Mutations in a minibinder against an archaeal (Fe-S)-binding protein

The target was an (Fe-S)-binding protein from a Candidatus Verstraetearchaeota archaeon, or possibly one domain of it: MSLREMSKEKIYRDSRKCIRCGYCVYVCPSWIAHGRREPYSPRARSILAALALENPGDTELLLMSLDTIYSCNTCKRCYLECPTGVNVADMVIYVRHFLVNALAEKGKL

The starting design was a helical minibinder of 92 residues: SILLLAKATLEAAKALAKDSEEVEEIIKAVDAIVKAADKDGDKGIKKYSAKEIYKLFKKVQDLAEKDDENADALMKLAETATMLIYMRLKLQ

Structure prediction before any mutation:
Amino acid sequence: MSLREMSKEKIYRDSRKCIRCGYCVYVCPSWIAHGRREPYSPRARSILAALALENPGDTELLLMSLDTIYSCNTCKRCYLECPTGVNVADMVIYVRHFLVNALAEKGKL
Amino acid sequence: SILLLAKATLEAAKALAKDSEEVEEIIKAVDAIVKAADKDGDKGIKKYSAKEIYKLFKKVQDLAEKDDENADALMKLAETATMLIYMRLKLQ
């Protein structure tokens, strides 16, 4: 899937599909490895992905999102468990590209 | 670890790459950074600044706009570069 096929609109649509059921959280290897803390969950990643895209000028939000976004192994285990089909791995890949560009524009590299 | 993900993503890029001198040169540059990080850890990746790795990322993005045949390989290279940038930023 190309970067252009994954768009801001698709990420917003996917984040709105989340019914906050939590099924994805218990299967996330990174969530387990980080002490089962919510900021390292697939739910947190989908929320921060949308927030970062909505607030590209908020440098503090972008910097704060790095660990949550980059803690993802992109294994898609959460996608397999998601009843509404939220693909957090693809969202994370797109937002990683967005974050490096946005931080470069702010002189934070 | 994110280095293991970067290594696997780079191998996917190598497997997807079509015959192109520009793509091959980028793969070599990214591979050198991954190998330095793999061999020497923090010291290895610190041989490259985040800005230097970002320049490779931009080359990948620019080439992806004009090389449709290598779009999948270039996407994997871009993903690899973002992981290396993140790793390097954590050391600043």

The site was mostly helical. Binder helices 4 and 5 covered a largely nonpolar target patch around Val100, Ala104 and Leu109. Helix 5 also reached target Asp67 and Tyr70, while helix 1 lay by target Tyr70 and the loop bearing Asn73. All structures and effects on binding were computed predictions, not measurements. Each variant mutated the current lead, initially the starting design, and its mutations were kept only if it outperformed that lead.

Glu79Arg, in helix 5, underperformed the starting design in silico. Both side chains rested against target Ile93, but binder Thr82 stopped packing against target Tyr70, and binder Lys90 lost its salt bridge to target Asp67. The charge reversal may have shifted how the helix sat.

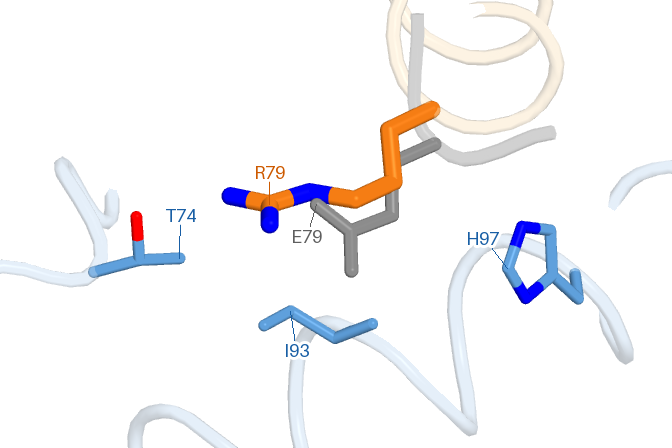
Glu79Arg, with the old side chain in gray, the new one in orange, and target Thr74, Ile93 and His97 in blue. Each close-up shows one of several predicted models, with close polar atoms joined by dashes; the text counts only contacts that most of the models share.

Lys58Asp/Glu65Gln/Met83His/Gln92Glu underperformed by a wide margin. Binder Glu65, in helix 4, had formed a salt bridge with target Arg4, which a neutral glutamine cannot do, while the other three positions had only grazed the target. No reliable binding pose emerged, so the cause remained open.

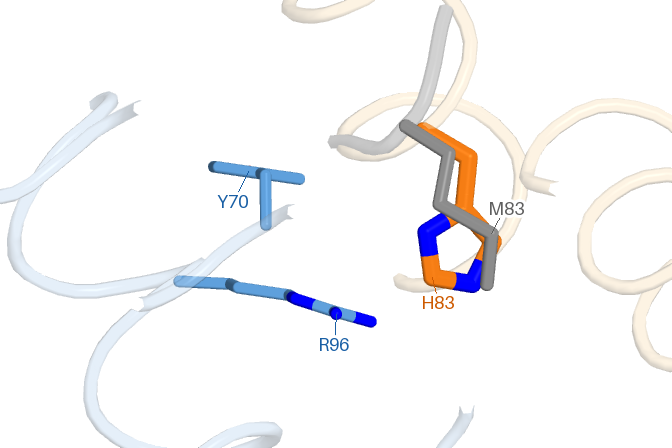
Met83His beside target Tyr70 and Arg96.

Tyr54Lys/Glu79Gln fell far below the current lead and could not be placed with confidence. In helix 4, binder Tyr54 had covered target Val100, Ala104 and Leu109 and hydrogen-bonded to Asn101. A flexible, charged lysine probably suited that patch poorly, though its effect was not separated from the change beside target Ile93.

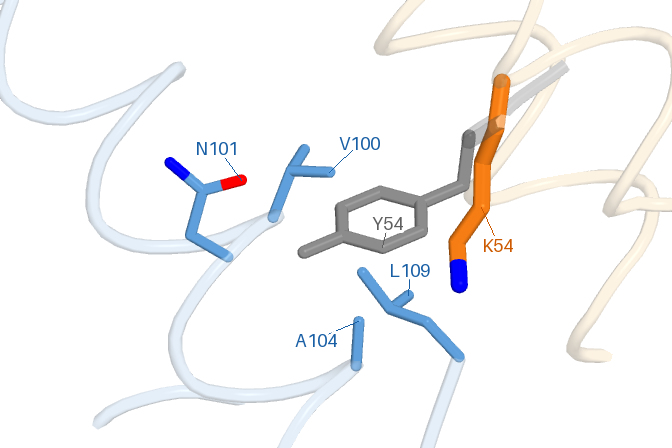
Tyr54Lys with target Val100, Asn101, Ala104 and Leu109.

Ile2Tyr/Ile85Met strongly underperformed in silico. The tyrosine in helix 1 reached target Ser71 as well as Tyr70, the methionine in helix 5 reached target Leu109 as well as Val100, and new contacts formed near the target's N-terminus. However, binder Leu5 left target Asn73 and the binder's Lys90 salt bridge broke. The longer side chains may have tilted the binder at the expense of more useful contacts.

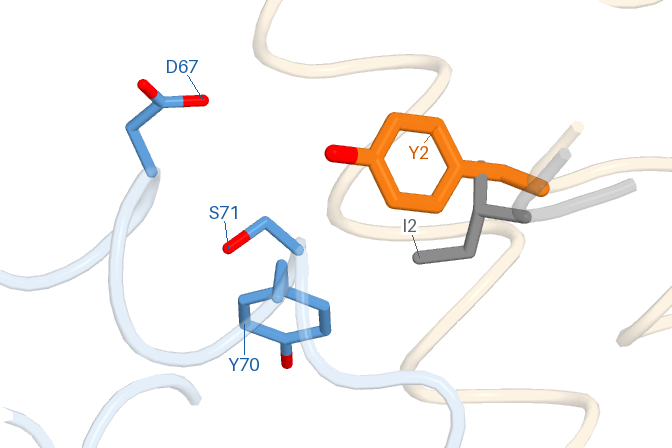
Ile2Tyr near target Asp67, Tyr70 and Ser71.

With Leu5Gly/Met75Phe/Glu79Arg/Ile85Tyr, predicted binding dropped sharply. The original side chains had touched target Asn73, Ser2, Ile93 and Val100, respectively, and the variant had no dependable pose. Glycine can loosen a helix and aromatic rings can crowd an interface, but only Glu79Arg had been shown to hurt by itself.

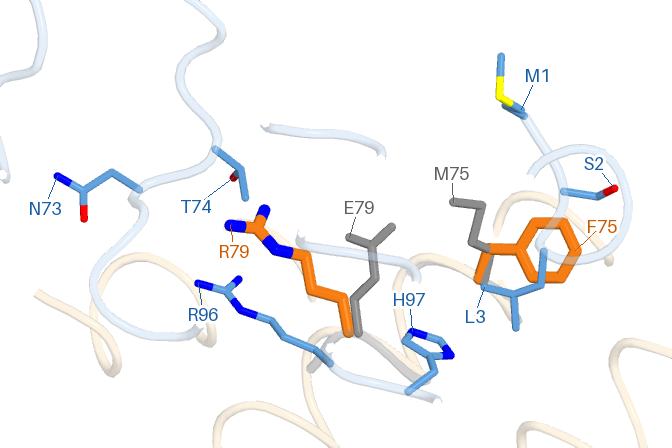
Glu79Arg and Met75Phe laid onto the earlier design's pose, with target residues including Ser2, Leu3, Arg96 and His97.

Glu65Gln/Ala78Val/Glu79Pro/Lys90Tyr also underperformed heavily, and its placement was uncertain. It removed the charges that had paired with target Arg4 and Asp67, enlarged a side chain near target His97, and put a proline inside helix 5. Any of these could have contributed.

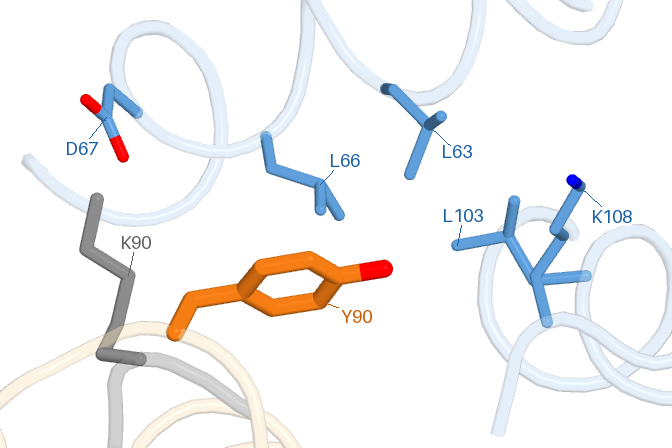
Lys90Tyr superimposed on the earlier design's pose, with target Leu63, Leu66, Asp67, Leu103 and Lys108.

Phe57Leu/Ala78Thr/Glu79Ile/Ile85Leu fared much worse than the current lead and gave no trustworthy complex. Binder Phe57, in helix 4, had lain against target His97 and Val100, and binder Ile85 had shared that valine. Leucine kept both positions nonpolar, so shape may have mattered, although the mutations at 78 and 79 could equally have been responsible.

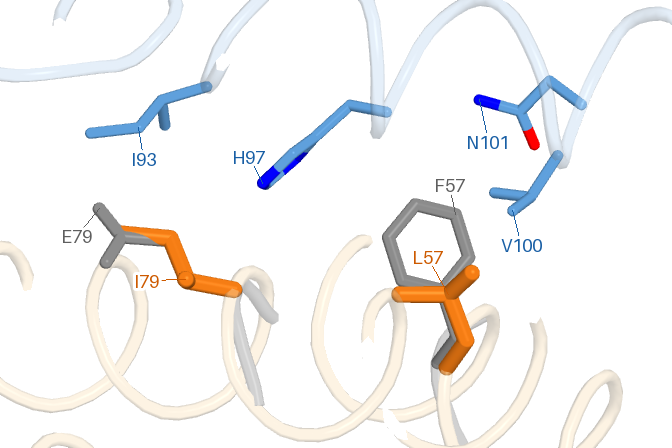
Glu79Ile and Phe57Leu laid onto the earlier design's pose, with target Ile93, His97, Val100 and Asn101.

Ile2Leu outperformed the starting design in silico and became the current lead. Isoleucine had packed against target Tyr70, whereas leucine only brushed it, so the contacts did not explain the gain. Leucine generally favors helices more than the beta-branched isoleucine does, which may have helped the start of helix 1.

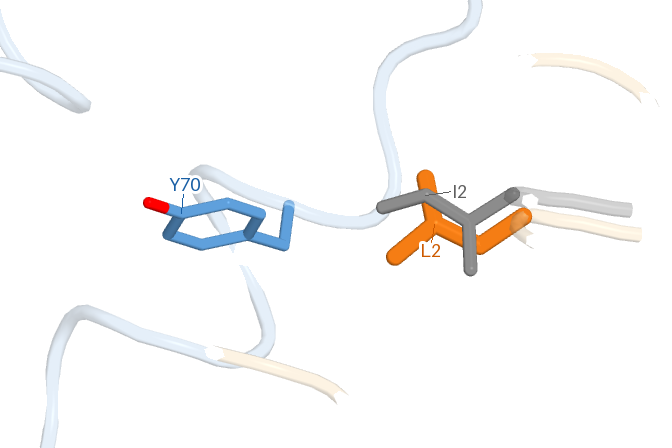
Ile2Leu next to target Tyr70.

Phe57Val/Leu89Val underperformed the new lead by a large margin. Valine at 57 no longer held target His97 or Val100, and valine at 89, in helix 5, scarcely reached target Leu109. Binder Lys51 and Thr82 also lost their packing against target Leu109 and Arg96, respectively. The valines seemed too short for this surface, though neither was tested alone.

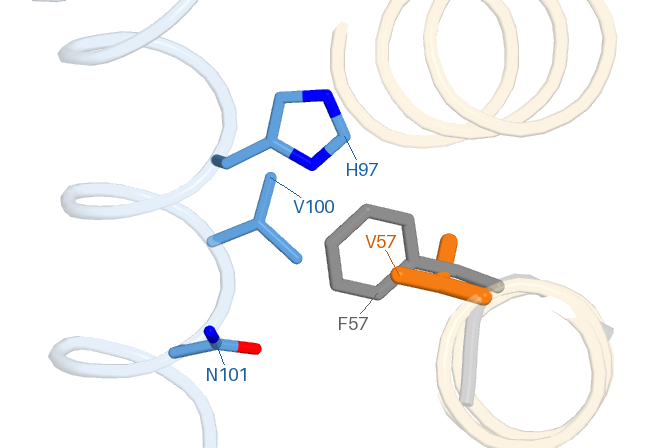
Phe57Val with target His97, Val100 and Asn101.

Lys66Tyr performed about level with the current lead and was not kept. Either side chain at this helix 4 position made only glancing contact with target Arg4, which suggested that little depended on it.

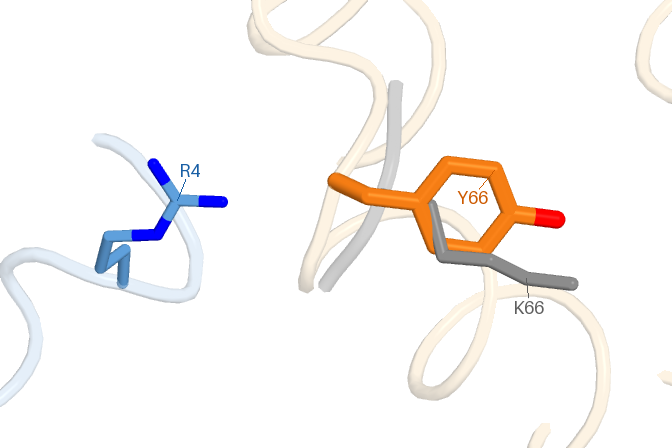
Lys66Tyr near target Arg4.

The single mutation Tyr86Gln, in helix 5, underperformed severely in silico. Glutamine still lay against target Leu66 and Tyr70, but the tyrosine's packing and hydrogen bond with target Asp67 disappeared, along with the salt bridge from binder Lys90. The rigid ring probably positioned its hydroxyl at that carboxylate in a way the shorter, more flexible glutamine could not imitate.

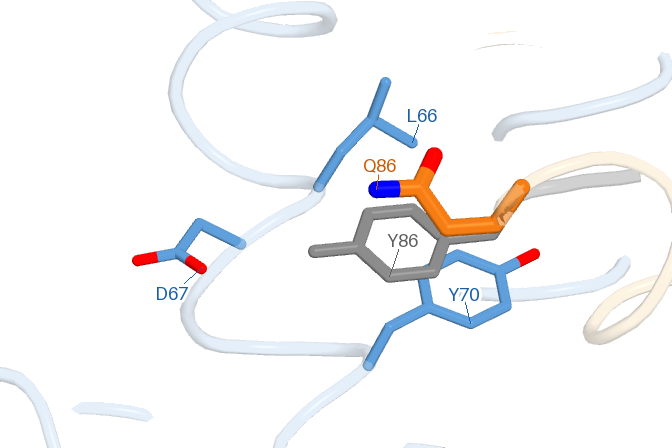
Tyr86Gln with target Leu66, Asp67 and Tyr70.

Ala8Thr/Ala15Val/Glu25Asp/Thr82Pro came out far behind the current lead. The first three positions had no stable target contact before or after. In helix 5, proline still touched target Tyr70 but lost the backbone hydrogen bond to it and the packing against target Arg96, His97 and Val100. Binder Ala78 gained a backbone hydrogen bond to target His97, while binder Lys90 again lost its salt bridge. Distortion of the helix by proline was a plausible cause.

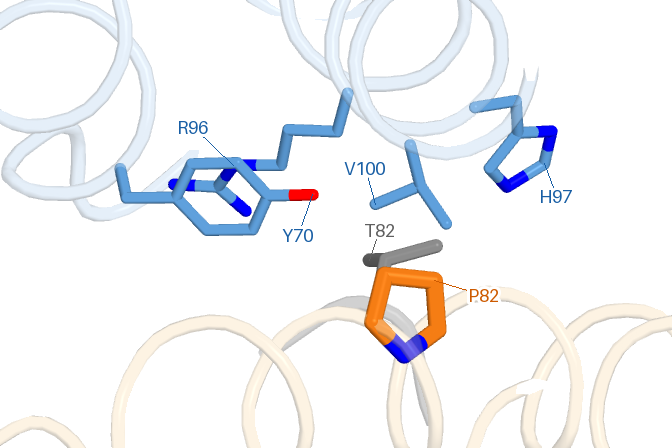
Thr82Pro among target Tyr70, Arg96, His97 and Val100.

Thr82Ser/Leu89Met outperformed the current lead in silico, and both mutations were carried forward. Serine gave up threonine's packing but kept the backbone hydrogen bond to target Tyr70, and methionine stayed against target Leu109. Binder Gln61 gained a hydrogen bond to target Asn101 and binder Met83 settled against target Tyr70, although binder Lys51 left target Leu109. A smaller residue at 82 may have let its neighbors approach, but the two mutations were not separated.

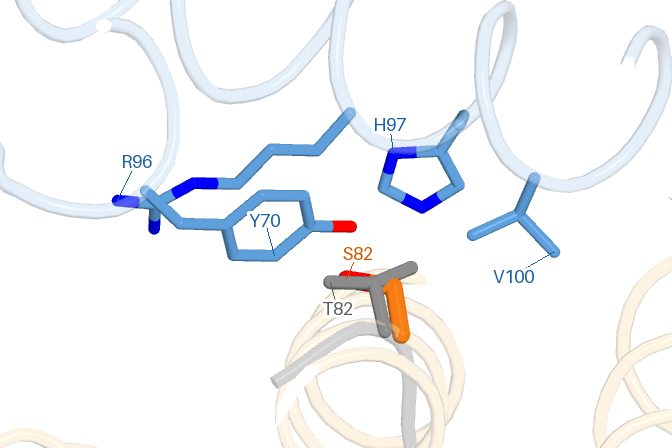
Thr82Ser among target Tyr70, Arg96, His97 and Val100.

Ala15Val alone left predicted binding essentially unchanged. Neither residue at this helix 1 position engaged the target, and the result made it an unlikely cause of the earlier loss in the variant containing Thr82Pro.

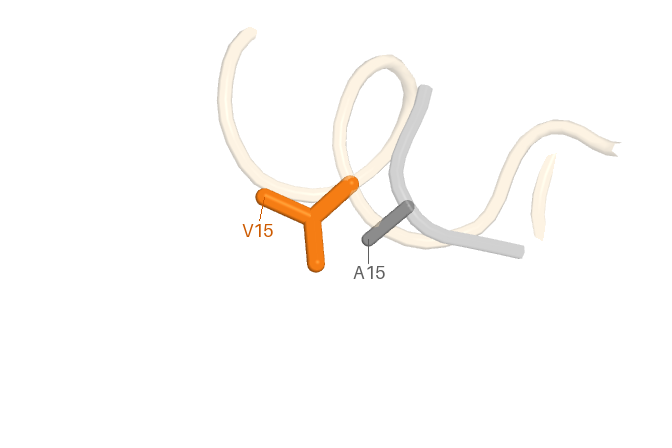
Ala15Val, with no target residue close enough to be drawn.

Glu25Ala/Gln61Glu roughly matched the current lead. Position 25, in helix 2, stayed out of the interface. At 61, in helix 4, glutamate preserved the hydrogen bond to target Asn101, consistent with either side chain being able to accept one.

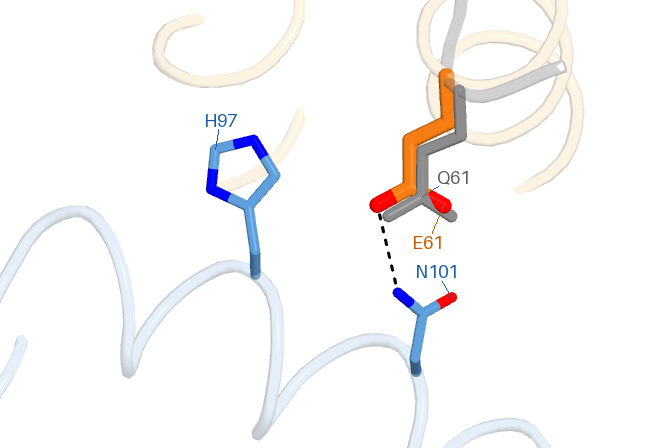
Gln61Glu beside target His97 and Asn101.

Ile27Gln/Ala29Ser made no appreciable difference in silico and was set aside. Both mutations made helix 2 more polar, and neither position had a lasting contact with the target.

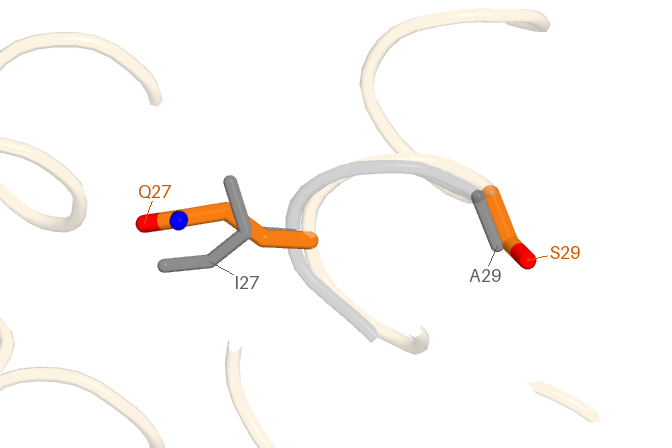
Ile27Gln and Ala29Ser, with no target residue near enough to show.

Leu5Gln/Ile27Gln/Ala29Ser/Val60Ala outperformed the current lead and replaced it. In helix 1, glutamine retained leucine's packing against target Asn73 and added hydrogen bonds to target Thr74, Arg96 and the backbone of Cys72. Alanine at 60, in helix 4, lost a faint contact with target Leu3, and binder Phe57 extended its packing to target Asn101. Since the helix 2 pair had been neutral, an amide that could both donate and accept hydrogen bonds at this polar loop was the likeliest explanation, though Val60Ala may have contributed.

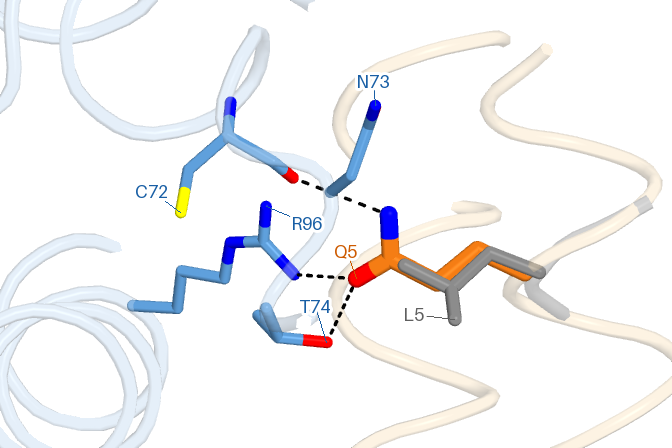
Leu5Gln with target Cys72, Asn73, Thr74 and Arg96.

Leu4Met/Glu24Asp/Gln61Glu/Lys66Glu was on a par with the current lead and was not adopted. Glutamate at 61 hydrogen-bonded to target His97 as well as Asn101, and binder Leu2 packed against target Tyr70, but these additions brought no clear predicted benefit. The other three mutated positions remained off the interface.

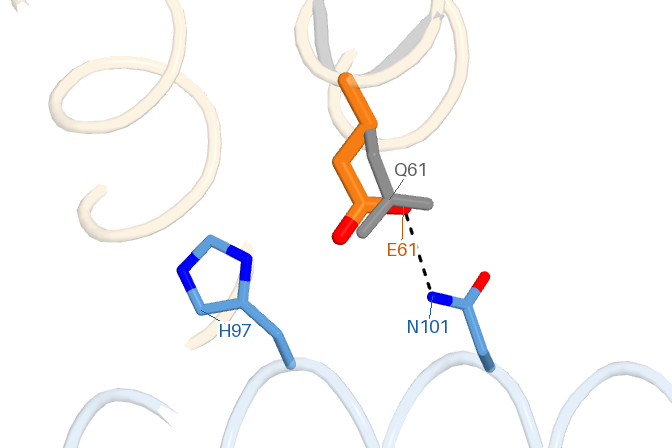
Gln61Glu with target His97 and Asn101.

The best design overall carried Ile2Leu/Leu5Gln/Ile27Gln/Ala29Ser/Val60Ala/Thr82Ser/Leu89Met. It far outperformed the starting design in silico and had a confidently predicted interface.

Its sequence was: SLLLQAKATLEAAKALAKDSEEVEEIQKSVDAIVKAADKDGDKGIKKYSAKEIYKLFKKAQDLAEKDDENADALMKLAETASMLIYMRMKLQ

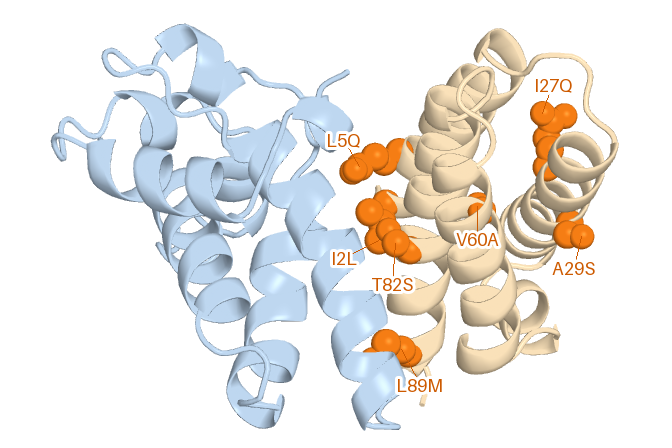
The final complex, with the target in pale blue, the binder in pale orange, and side chains that differ from the start as orange spheres.

The predictions favored a binder that covered the target's Val100 to Leu109 patch with large aromatic or nonpolar side chains, here Tyr54, Phe57, Ile85 and Met89, although these positions were only changed in combinations. At target Asp67 they favored binder Tyr86 and Lys90, and every variant seen to lose that salt bridge underperformed. Near target Tyr70 they preferred leucine at binder position 2 and, less certainly, a small residue at 82 that kept its backbone hydrogen bond.

The polar edges appeared to suit glutamine at binder position 5, facing the target's Cys72 to Thr74 loop, and glutamine or glutamate at 61, facing target Asn101. Target Arg4 paired with acidic binder residues, Glu65 at first and Asp68 and Asp72 in the best design. The predictions argued directly against arginine at binder position 79 and glutamine at 86. On the weaker evidence of combined mutations, they also disfavored proline within helix 5, lysine at 54, and shortened side chains at 57 and 89.